The binder covered a surface of the ATP synthase epsilon chain from Acidobacteriota formed by several β-strands and their adjoining loops. It was an 82-residue minibinder that met this surface with two strands and two helices. All structures and binding verdicts here came from computation rather than experiment.

Target sequence: MNALKLEILTPEKAVLNEEVMQVELQGEYGRLGILPEHTSLIAKLDFGILEYTKADKEIKKILCGKGVLEINNNHMMVLVDSAEDPENIDVNRAEEAKKRAEERLKSKDSKIDTYRAELALKRAIQRIQFSKRK

Starting binder: QPPKYQVPILDDDGEVVLYPVDIDDPEEKRLLEEIRSLRRRAAEAANSDPEKRKESFRLALEVARPLSELREEALRELRRRQ

In silico complex, binder last:
């Protein structure tokens, strides 16, 4: 087999199910590059850009949230909490999410989960940065 | 025959290595099987039942614990080989 089956799922929908020639994505400890016929692999994924190369060599990008991947038998399954096409990123919503996270981090209300607020802030900043690259 | 899985870990020198899970070690095997079962269940929930899609992500997040345990087993093994 010369192509890798890439399947991307989120809680909301099945995002992608295509054969591709290459995937690069954000692992817990750094970027992971996957080619067809990769060894079996299980890894945690961090928030970041997933890039995949189609058979015609077109490169596509998806901004993915945290999750896990498994590779087995030339099938790459990516389960992430979010997946956004760069052309569909709502910059205004991302700026609002950033503002809300910043307000939560400044709050004196001890019921705010600061860990979750920091994650939301990081996510919003990366979404804004990702939209600027396109 | 189960395939030999790798998991990425950060060693004591700060290098990322792909650690081959030792299926002859009962604890590493059990952890790998738990991880694969959780991933499989998450994927099945996501593909077959829209109401269960949020649960599919929760199941995927449950992988964090056995992955962390497997990482610790892997680090202990790598340190022993030094």
């Amino acid at each position: 087999m010369n192509a890798l089956k890439l399947e991307i799922l989120t809680p909301e929908k099945a995002v992608l199910n295509e054969e591709v020639m290459q995937v690069e994505l954000q692992g817990e400890y750094g970027r992971l590059g996957i080619l067809p016929e990769h060894t079996s692999l299980i890894a945690k994924l961090d928030f970041g850009i997933l890039e995949y190369t189609k058979a015609d060599k077109e490169i596509k990008k998806i901004l993915c949230g945290k999750g896990v991947l498994e590779i087995n038998n030339n099938h790459m399954m990516v389960l992430v909490d979010s997946a956004e096409d760069p052309e569909n990123i709502d910059v205004n919503r991302a700026e609002e999410a950033k503002k809300r996270a910043e307000e939560r981090l400044k709050s004196k209300d001890s019921k705010i989960d600061t860990y979750r607020a920091e994650l939301a802030l990081k996510r919003a900043i990366q979404r804004i940065q990702f939209s600027k690259r396109k | 025959q189960p395939p030999k899985y790798q998991v990425p870990i950060l060693d004591d020198d700060g290098e990322v290595v792909l650690y081959p899970v030792d299926i002859d070690d009962p604890e590493e095997k059990r952890l790998l099987e738990e991880i694969r079962s959780l991933r499989r269940r998450a994927a099945e929930a996501a593909n077959s039942d829209p109401e269960k899609r949020k649960e599919s992500f929760r199941l995927a997040l449950e992988v964090a614990r056995p992955l962390s345990e497997l990482r610790e087993e892997a680090l202990r093994e790598l340190r022993r080989r030094q």

Every swap was made in the binder. Each mutant was compared with the parent sequence, the best design up to that point, and replaced it only if predicted to be better.

## Positions 5 and 39

Tryptophan in place of Tyr5, with phenylalanine in place of Arg39, was predicted to benefit binding, and this mutant became the parent sequence. Trp5 kept the packing on target Ser40, Leu41, Ile42, Glu70 and Asn72, while Phe39 newly reached target Val68 and Leu69. Added hydrophobic burial apparently outweighed losing a hydrogen bond and a salt bridge to target Glu70.

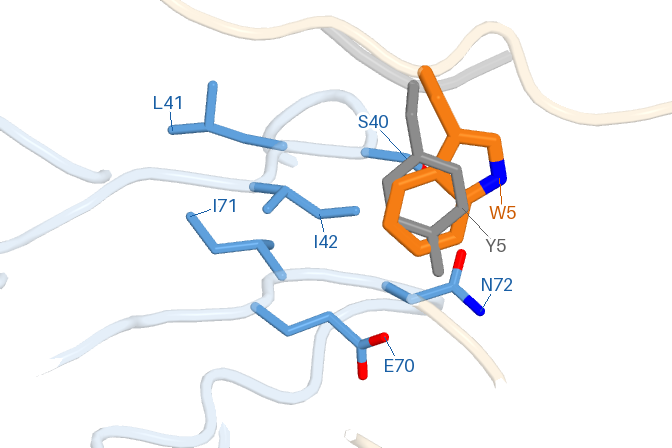
Tryptophan in place of Tyr5 near target Ile42, Glu70 and Asn72, with the old side chain gray, the new orange and target residues blue. Throughout, dashed lines are the polar contacts of just the one model drawn; the text goes by what most predictions agree on, which may be fewer bonds.

## Positions 39 and 60

Valine in place of Phe39 and glycine in place of Ala60 left the modelled interaction about as strong as before. Val39 retained only target Glu70, and Gly60 had no stable contact. A new hydrogen bond from binder Asn47 to target Glu7 may have compensated.

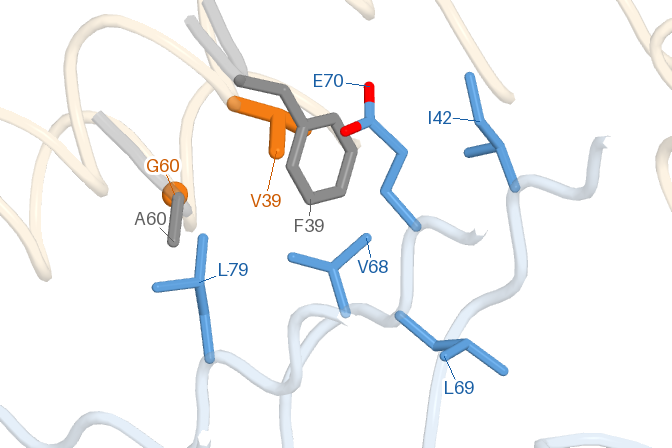
Valine and glycine in place of Phe39 and Ala60, near target Val68, Glu70 and Leu79.

## Positions 7 and 57

With alanine in place of Val7 and tryptophan in place of Phe57, predicted binding was judged far worse. No reliable complex emerged. Phe57 had rested on target Pro11, Val80 and Asp81, where tryptophan may have been too bulky.

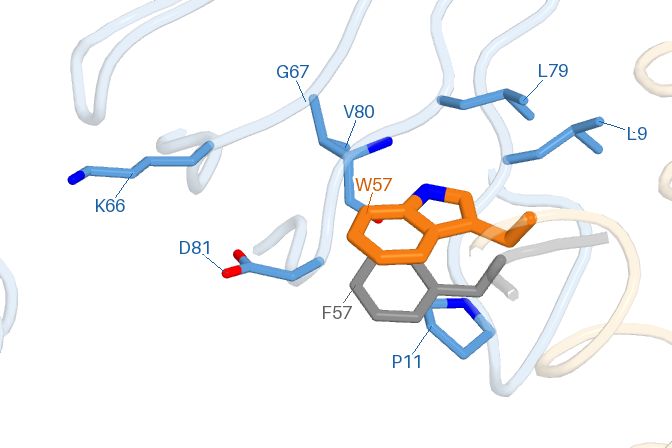
Tryptophan in place of Phe57, near target Pro11, Val80 and Asp81.

## Positions 6 and 67

Tyrosine in place of Gln6 and lysine in place of Leu67 greatly destabilized the computed complex. Its arrangement became uncertain. Gln6 had hydrogen-bonded to target Thr39, and Leu67 had lain against target Ile42 and Lys44, where another positive charge was plausibly unwelcome.

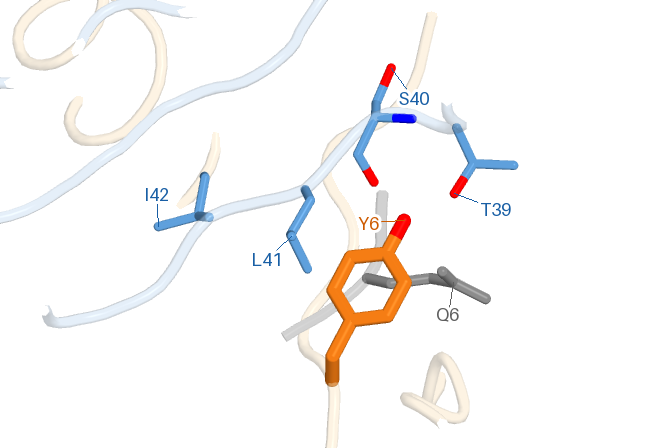
Tyrosine in place of Gln6, overlaid on the earlier pose beside target Thr39 to Ile42.

## Positions 9, 16, 35 and 36

Here tyrosine in place of Ile9, alanine in place of both Val16 and Arg36, and serine in place of Ile35 sharply lowered predicted binding. The binder could not be placed reliably. Shortening Val16 and Ile35 probably removed cover from target Tyr29 and Ile42, respectively.

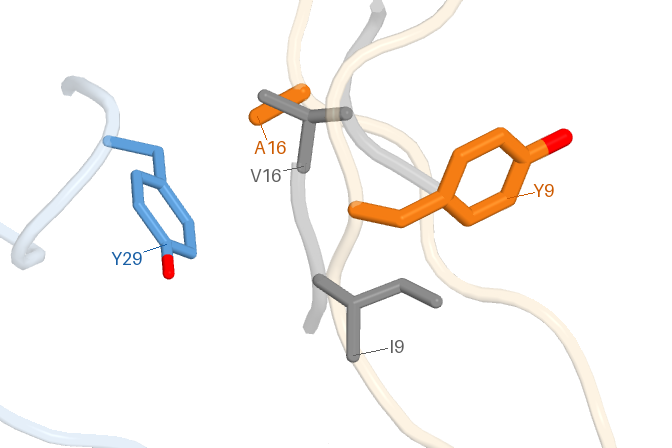
Alanine and tyrosine in place of Val16 and Ile9, overlaid on the earlier pose beside target Tyr29.

## Positions 39 and 46

Tyrosine in place of Phe39 and valine in place of Ala46 rendered the binder less potent in the prediction. Both kept their partners, although binder Pro8 left target Leu41. The added hydroxyl may have sat poorly near target Val68 and Leu79.

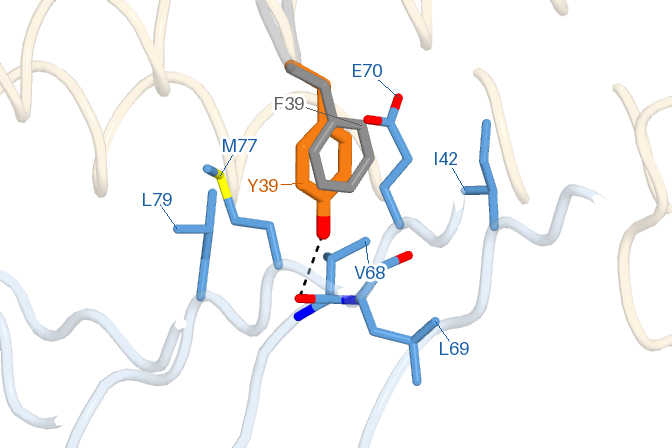
Tyrosine in place of Phe39, near target Val68, Glu70 and Leu79.

## Positions 7 and 42

Methionine in place of Val7, with leucine in place of Ala42, was predicted to be detrimental to binding. Met7 grazed target Leu41 and Ile42, and Leu42 gained packing on target Leu9 and Leu79, so the contacts did not explain the decline.

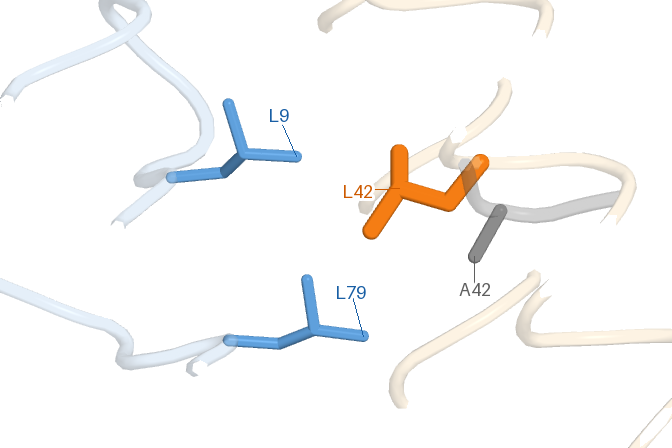
Leucine in place of Ala42, near target Leu9 and Leu79.

## Positions 57 and 61

Leucine in place of Phe57 and aspartate in place of Leu61 strengthened the modelled interaction, and both were carried forward. Leu57 kept target Pro11 and Asp81 but lost Val80, while position 61 had no lasting target contact with either residue. The contacts offered no clear reason for the gain.

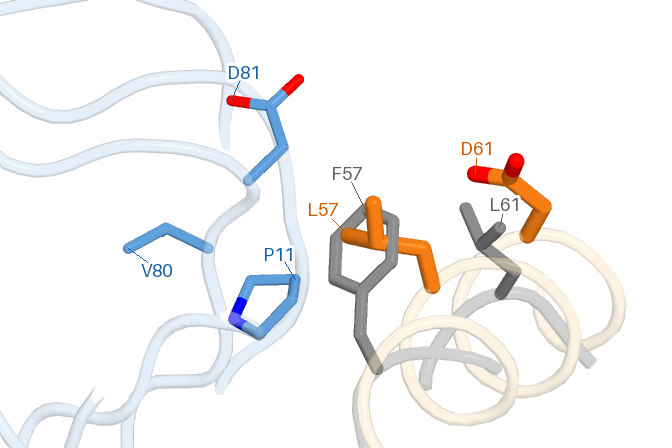
Leucine and aspartate in place of Phe57 and Leu61, with target Pro11, Val80 and Asp81.

## Positions 32 and 63

The mutant with tyrosine in place of Leu32 and glutamate in place of Val63 was judged far worse in computed binding. No dependable pose was found. Leu32 had only brushed target Ile42, but Val63 had packed on target Val68, a poor partner for a carboxylate.

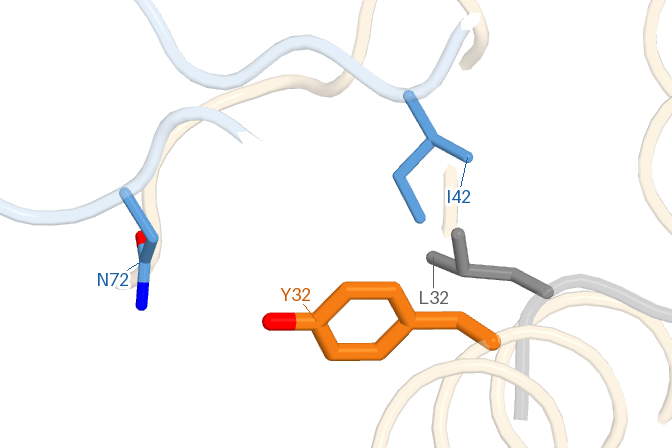
Tyrosine in place of Leu32, near target Ile42 and Asn72.

## Positions 6 and 39

Aspartate in place of Gln6 and tryptophan in place of Phe39 strongly destabilized the predicted complex. Asp6 lost the hydrogen bonds to target Thr39 and the Ile42 backbone, suggesting frayed strand pairing. Trp39 hydrogen-bonded to target Glu70 but lost Leu69, and binder Val63 left target Val68.

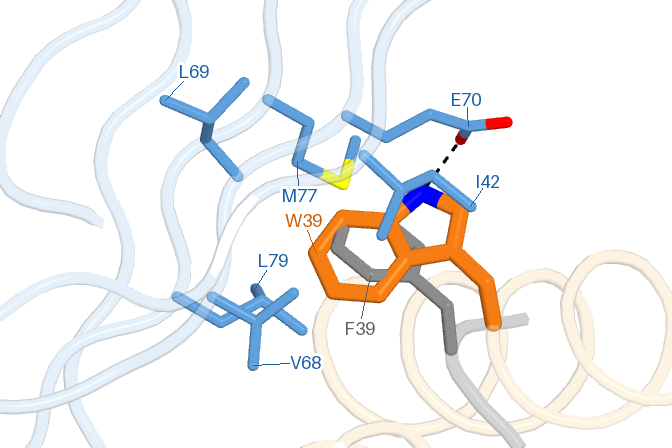
Tryptophan in place of Phe39, near target Val68, Leu69 and Glu70.

## Positions 6 and 63

Here histidine in place of Gln6 and alanine in place of Val63 lowered computed binding. His6 preserved the earlier hydrogen bonds and added one to the target Ser40 backbone. Ala63 no longer reached target Val68, the more evident cost.

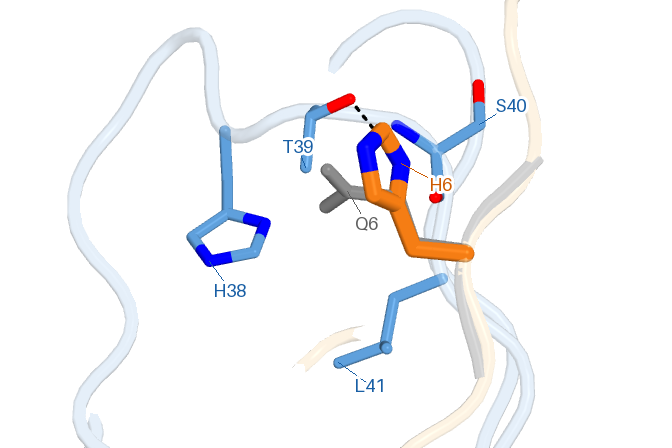
Histidine in place of Gln6, near target Thr39 and Ser40.

## Positions 6, 9, 16 and 47

Valine in place of both Gln6 and Ile9, methionine in place of Val16 and glycine in place of Asn47 gave a binder predicted to be more potent, which became the parent sequence. Val6, a residue suited to β-strands, kept the backbone pairing and traded its hydrogen bond to target Thr39 for packing on Thr39 and Leu41. Val9 still grazed target Tyr29, Met16 extended from Tyr29 to target Leu32, and Gly47 formed a backbone hydrogen bond with target Pro11. No single swap could be credited.

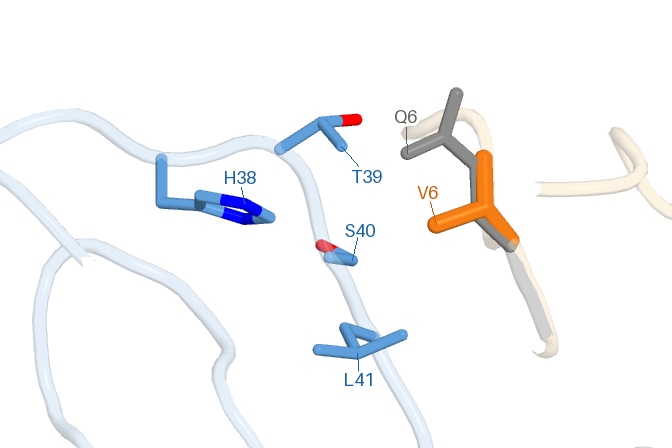
Valine in place of Gln6, near target Thr39 and Leu41.

## Positions 6 and 67

Serine in place of Val6, with asparagine in place of Leu67, was predicted to be highly detrimental to binding. The docking became uncertain, perhaps because these polar residues could not reproduce the packing of Val6 on target Thr39 and Leu41 or of Leu67 on target Lys44.

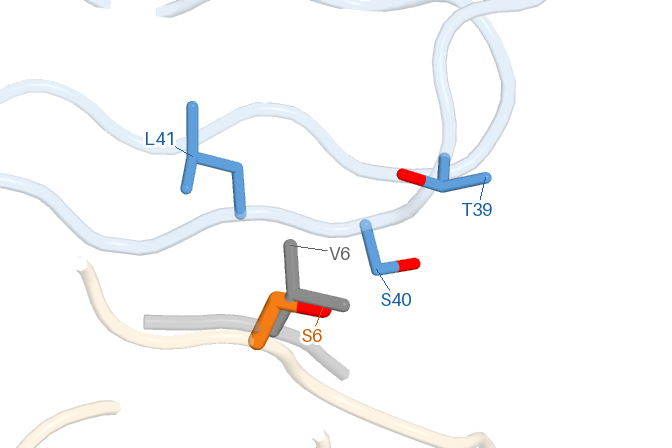
Serine in place of Val6, near target Thr39 and Leu41.

## Positions 5, 32, 39 and 57

Tyrosine in place of Trp5, phenylalanine in place of Leu32, arginine in place of Phe39 and methionine in place of Leu57 made the modelled interaction much weaker. Tyr5 and Arg39 restored polar bonds to target Glu70, Phe32 packed on target Ile42, and Met57 kept target Pro11. However, Arg39 lacked the contacts of Phe39 with target Leu69, Met77 and Leu79, again suggesting that polar bonds were a poor substitute.

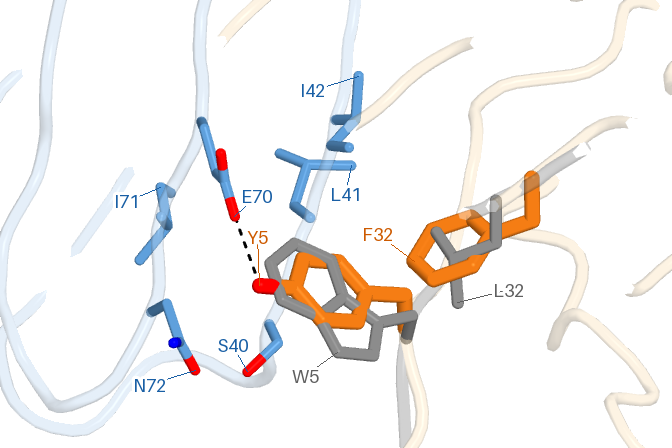
Tyrosine and phenylalanine in place of Trp5 and Leu32, near target Ile42, Glu70 and Asn72.

## Positions 4, 35, 36 and 39

With isoleucine in place of Lys4, glycine in place of both Ile35 and Phe39, and tyrosine in place of Arg36, predicted binding was judged far worse. No trustworthy pose remained. The glycines removed side chains covering target Ile42, Val68 and Leu79 and probably loosened the helix, while tyrosine could not form the salt bridge to target Glu70.

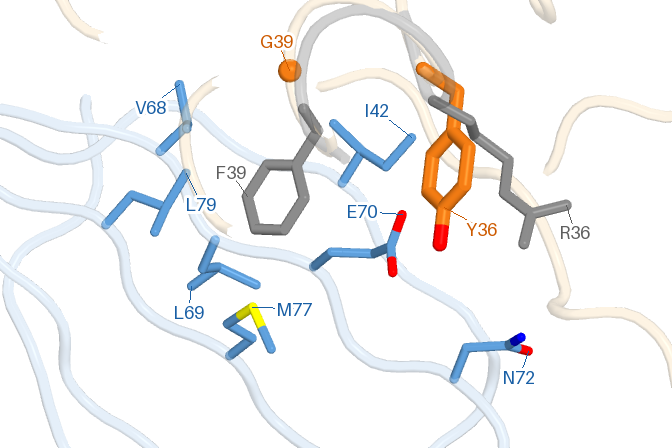
Glycine and tyrosine in place of Phe39 and Arg36, overlaid on the earlier pose near target Val68, Glu70 and Leu79.

## Positions 7 and 67

Threonine in place of Val7 and methionine in place of Leu67 markedly destabilized the computed complex. Thr7 gained a hydrogen bond to the target Ile42 backbone, but Met67 lost target Lys44. Binder Ala46 and Gly47 also left target Pro11, suggesting a wider disturbance.

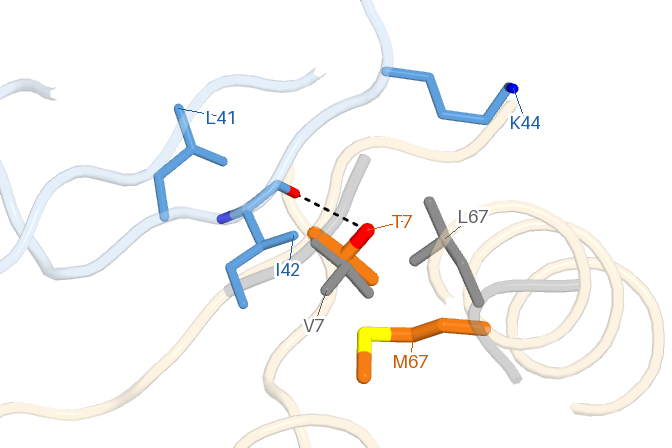
Threonine and methionine in place of Val7 and Leu67, near target Ile42 and Lys44.

## Positions 35 and 64

Here threonine in place of Ile35 and leucine in place of Ala64 raised predicted binding, and both were kept. Thr35 still rested on target Ile42, and Leu64 packed on target Lys44, which alanine had hardly reached. Binder Arg36 and Leu67 also closed onto target Ile42, suggesting a snugger fit.

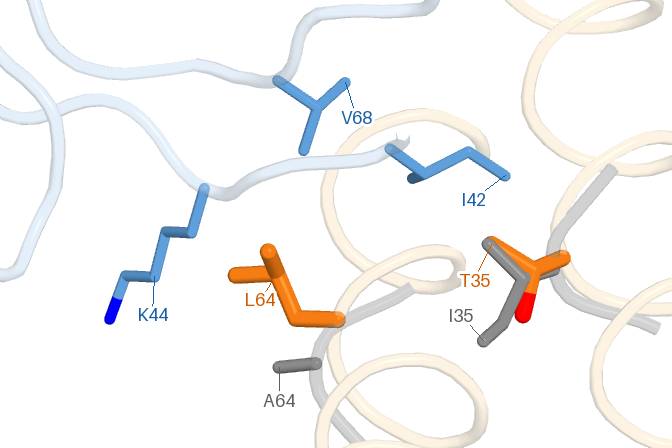
Threonine and leucine in place of Ile35 and Ala64, near target Ile42 and Lys44.

## Positions 7 and 18

Asparagine in place of Val7 and lysine in place of Leu18 rendered the binder far less potent in the prediction. Both hydrophobic residues had lightly touched target Leu41, and neither replacement did. The binder shifted, and its Trp5 lost target Ser40 and Ile42.

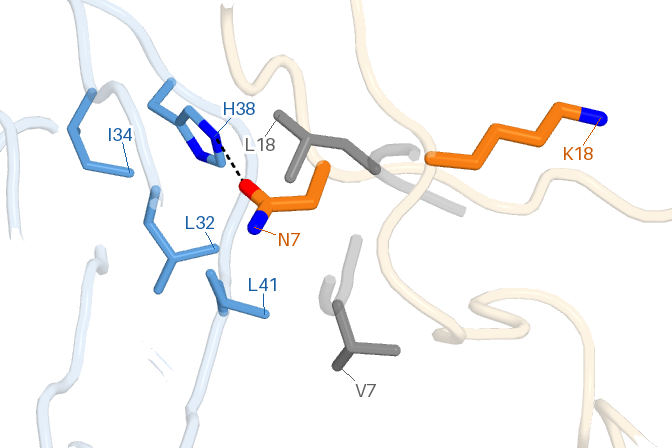
Asparagine and lysine in place of Val7 and Leu18 near target Leu32 and Leu41, with the old binder overlaid on the new pose.

## Positions 39 and 42

Tryptophan in place of Phe39, with methionine in place of Ala42, was predicted to be very detrimental to binding. Trp39 hydrogen-bonded to target Glu70 but ceded target Leu79 to Met42. Binder Ala46 and Ser56 lost target Pro11, possibly because the added bulk displaced the helices.

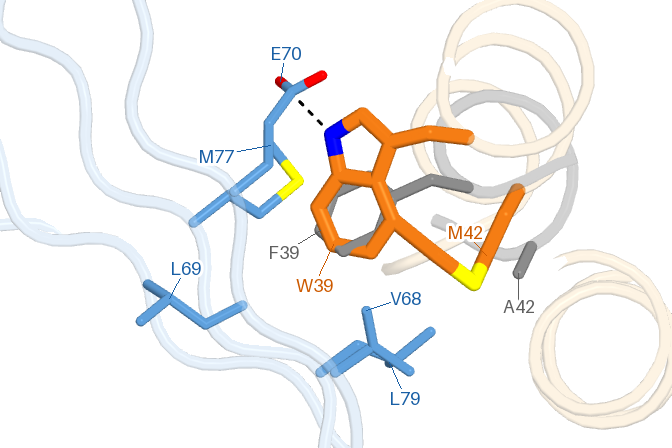
Tryptophan and methionine in place of Phe39 and Ala42, near target Glu70 and Leu79.

## What the predictions favored

The best design was the mutant that introduced Thr35 and Leu64. It formed a confidently modelled interface and was predicted to bind far better than the starting binder.

Final binder: QPPKWVVPVLDDDGEMVLYPVDIDDPEEKRLLEETRSLFRRAAEAAGSDPEKRKESLRLADEVLRPLSELREEALRELRRRQ

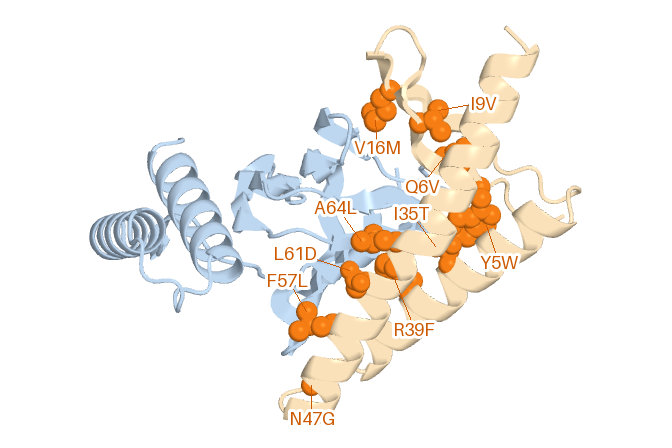
The final complex, with the target pale blue, the binder pale orange and side chains differing from the start as orange spheres.

Because swaps always came in groups, individual preferences remained inferences. The predictions favored backbone pairing with target Ser40 and Ile42, provided by binder Val6 and flanked by a large aromatic residue, Trp5. They favored phenylalanine at binder position 39 over target Val68, Leu69, Met77 and Leu79, although valine was tolerated in one mutant. Binder leucines 64 and 67 suited the surface around target Lys44, and Met16 covered target Tyr29 and Leu32. Target Pro11 was met by binder Gly47 and Leu57, while binder Arg36 and Arg71 formed salt bridges with target Glu70 and Glu28, respectively.

The predictions disfavored mutants that replaced binder Val7, Val63 or Leu67, enlarged Ala42, or put tyrosine or tryptophan at position 39. Overall, they favored intact strand pairing and well-fitted hydrophobic side chains over extra hydrogen bonds gained at the expense of packing.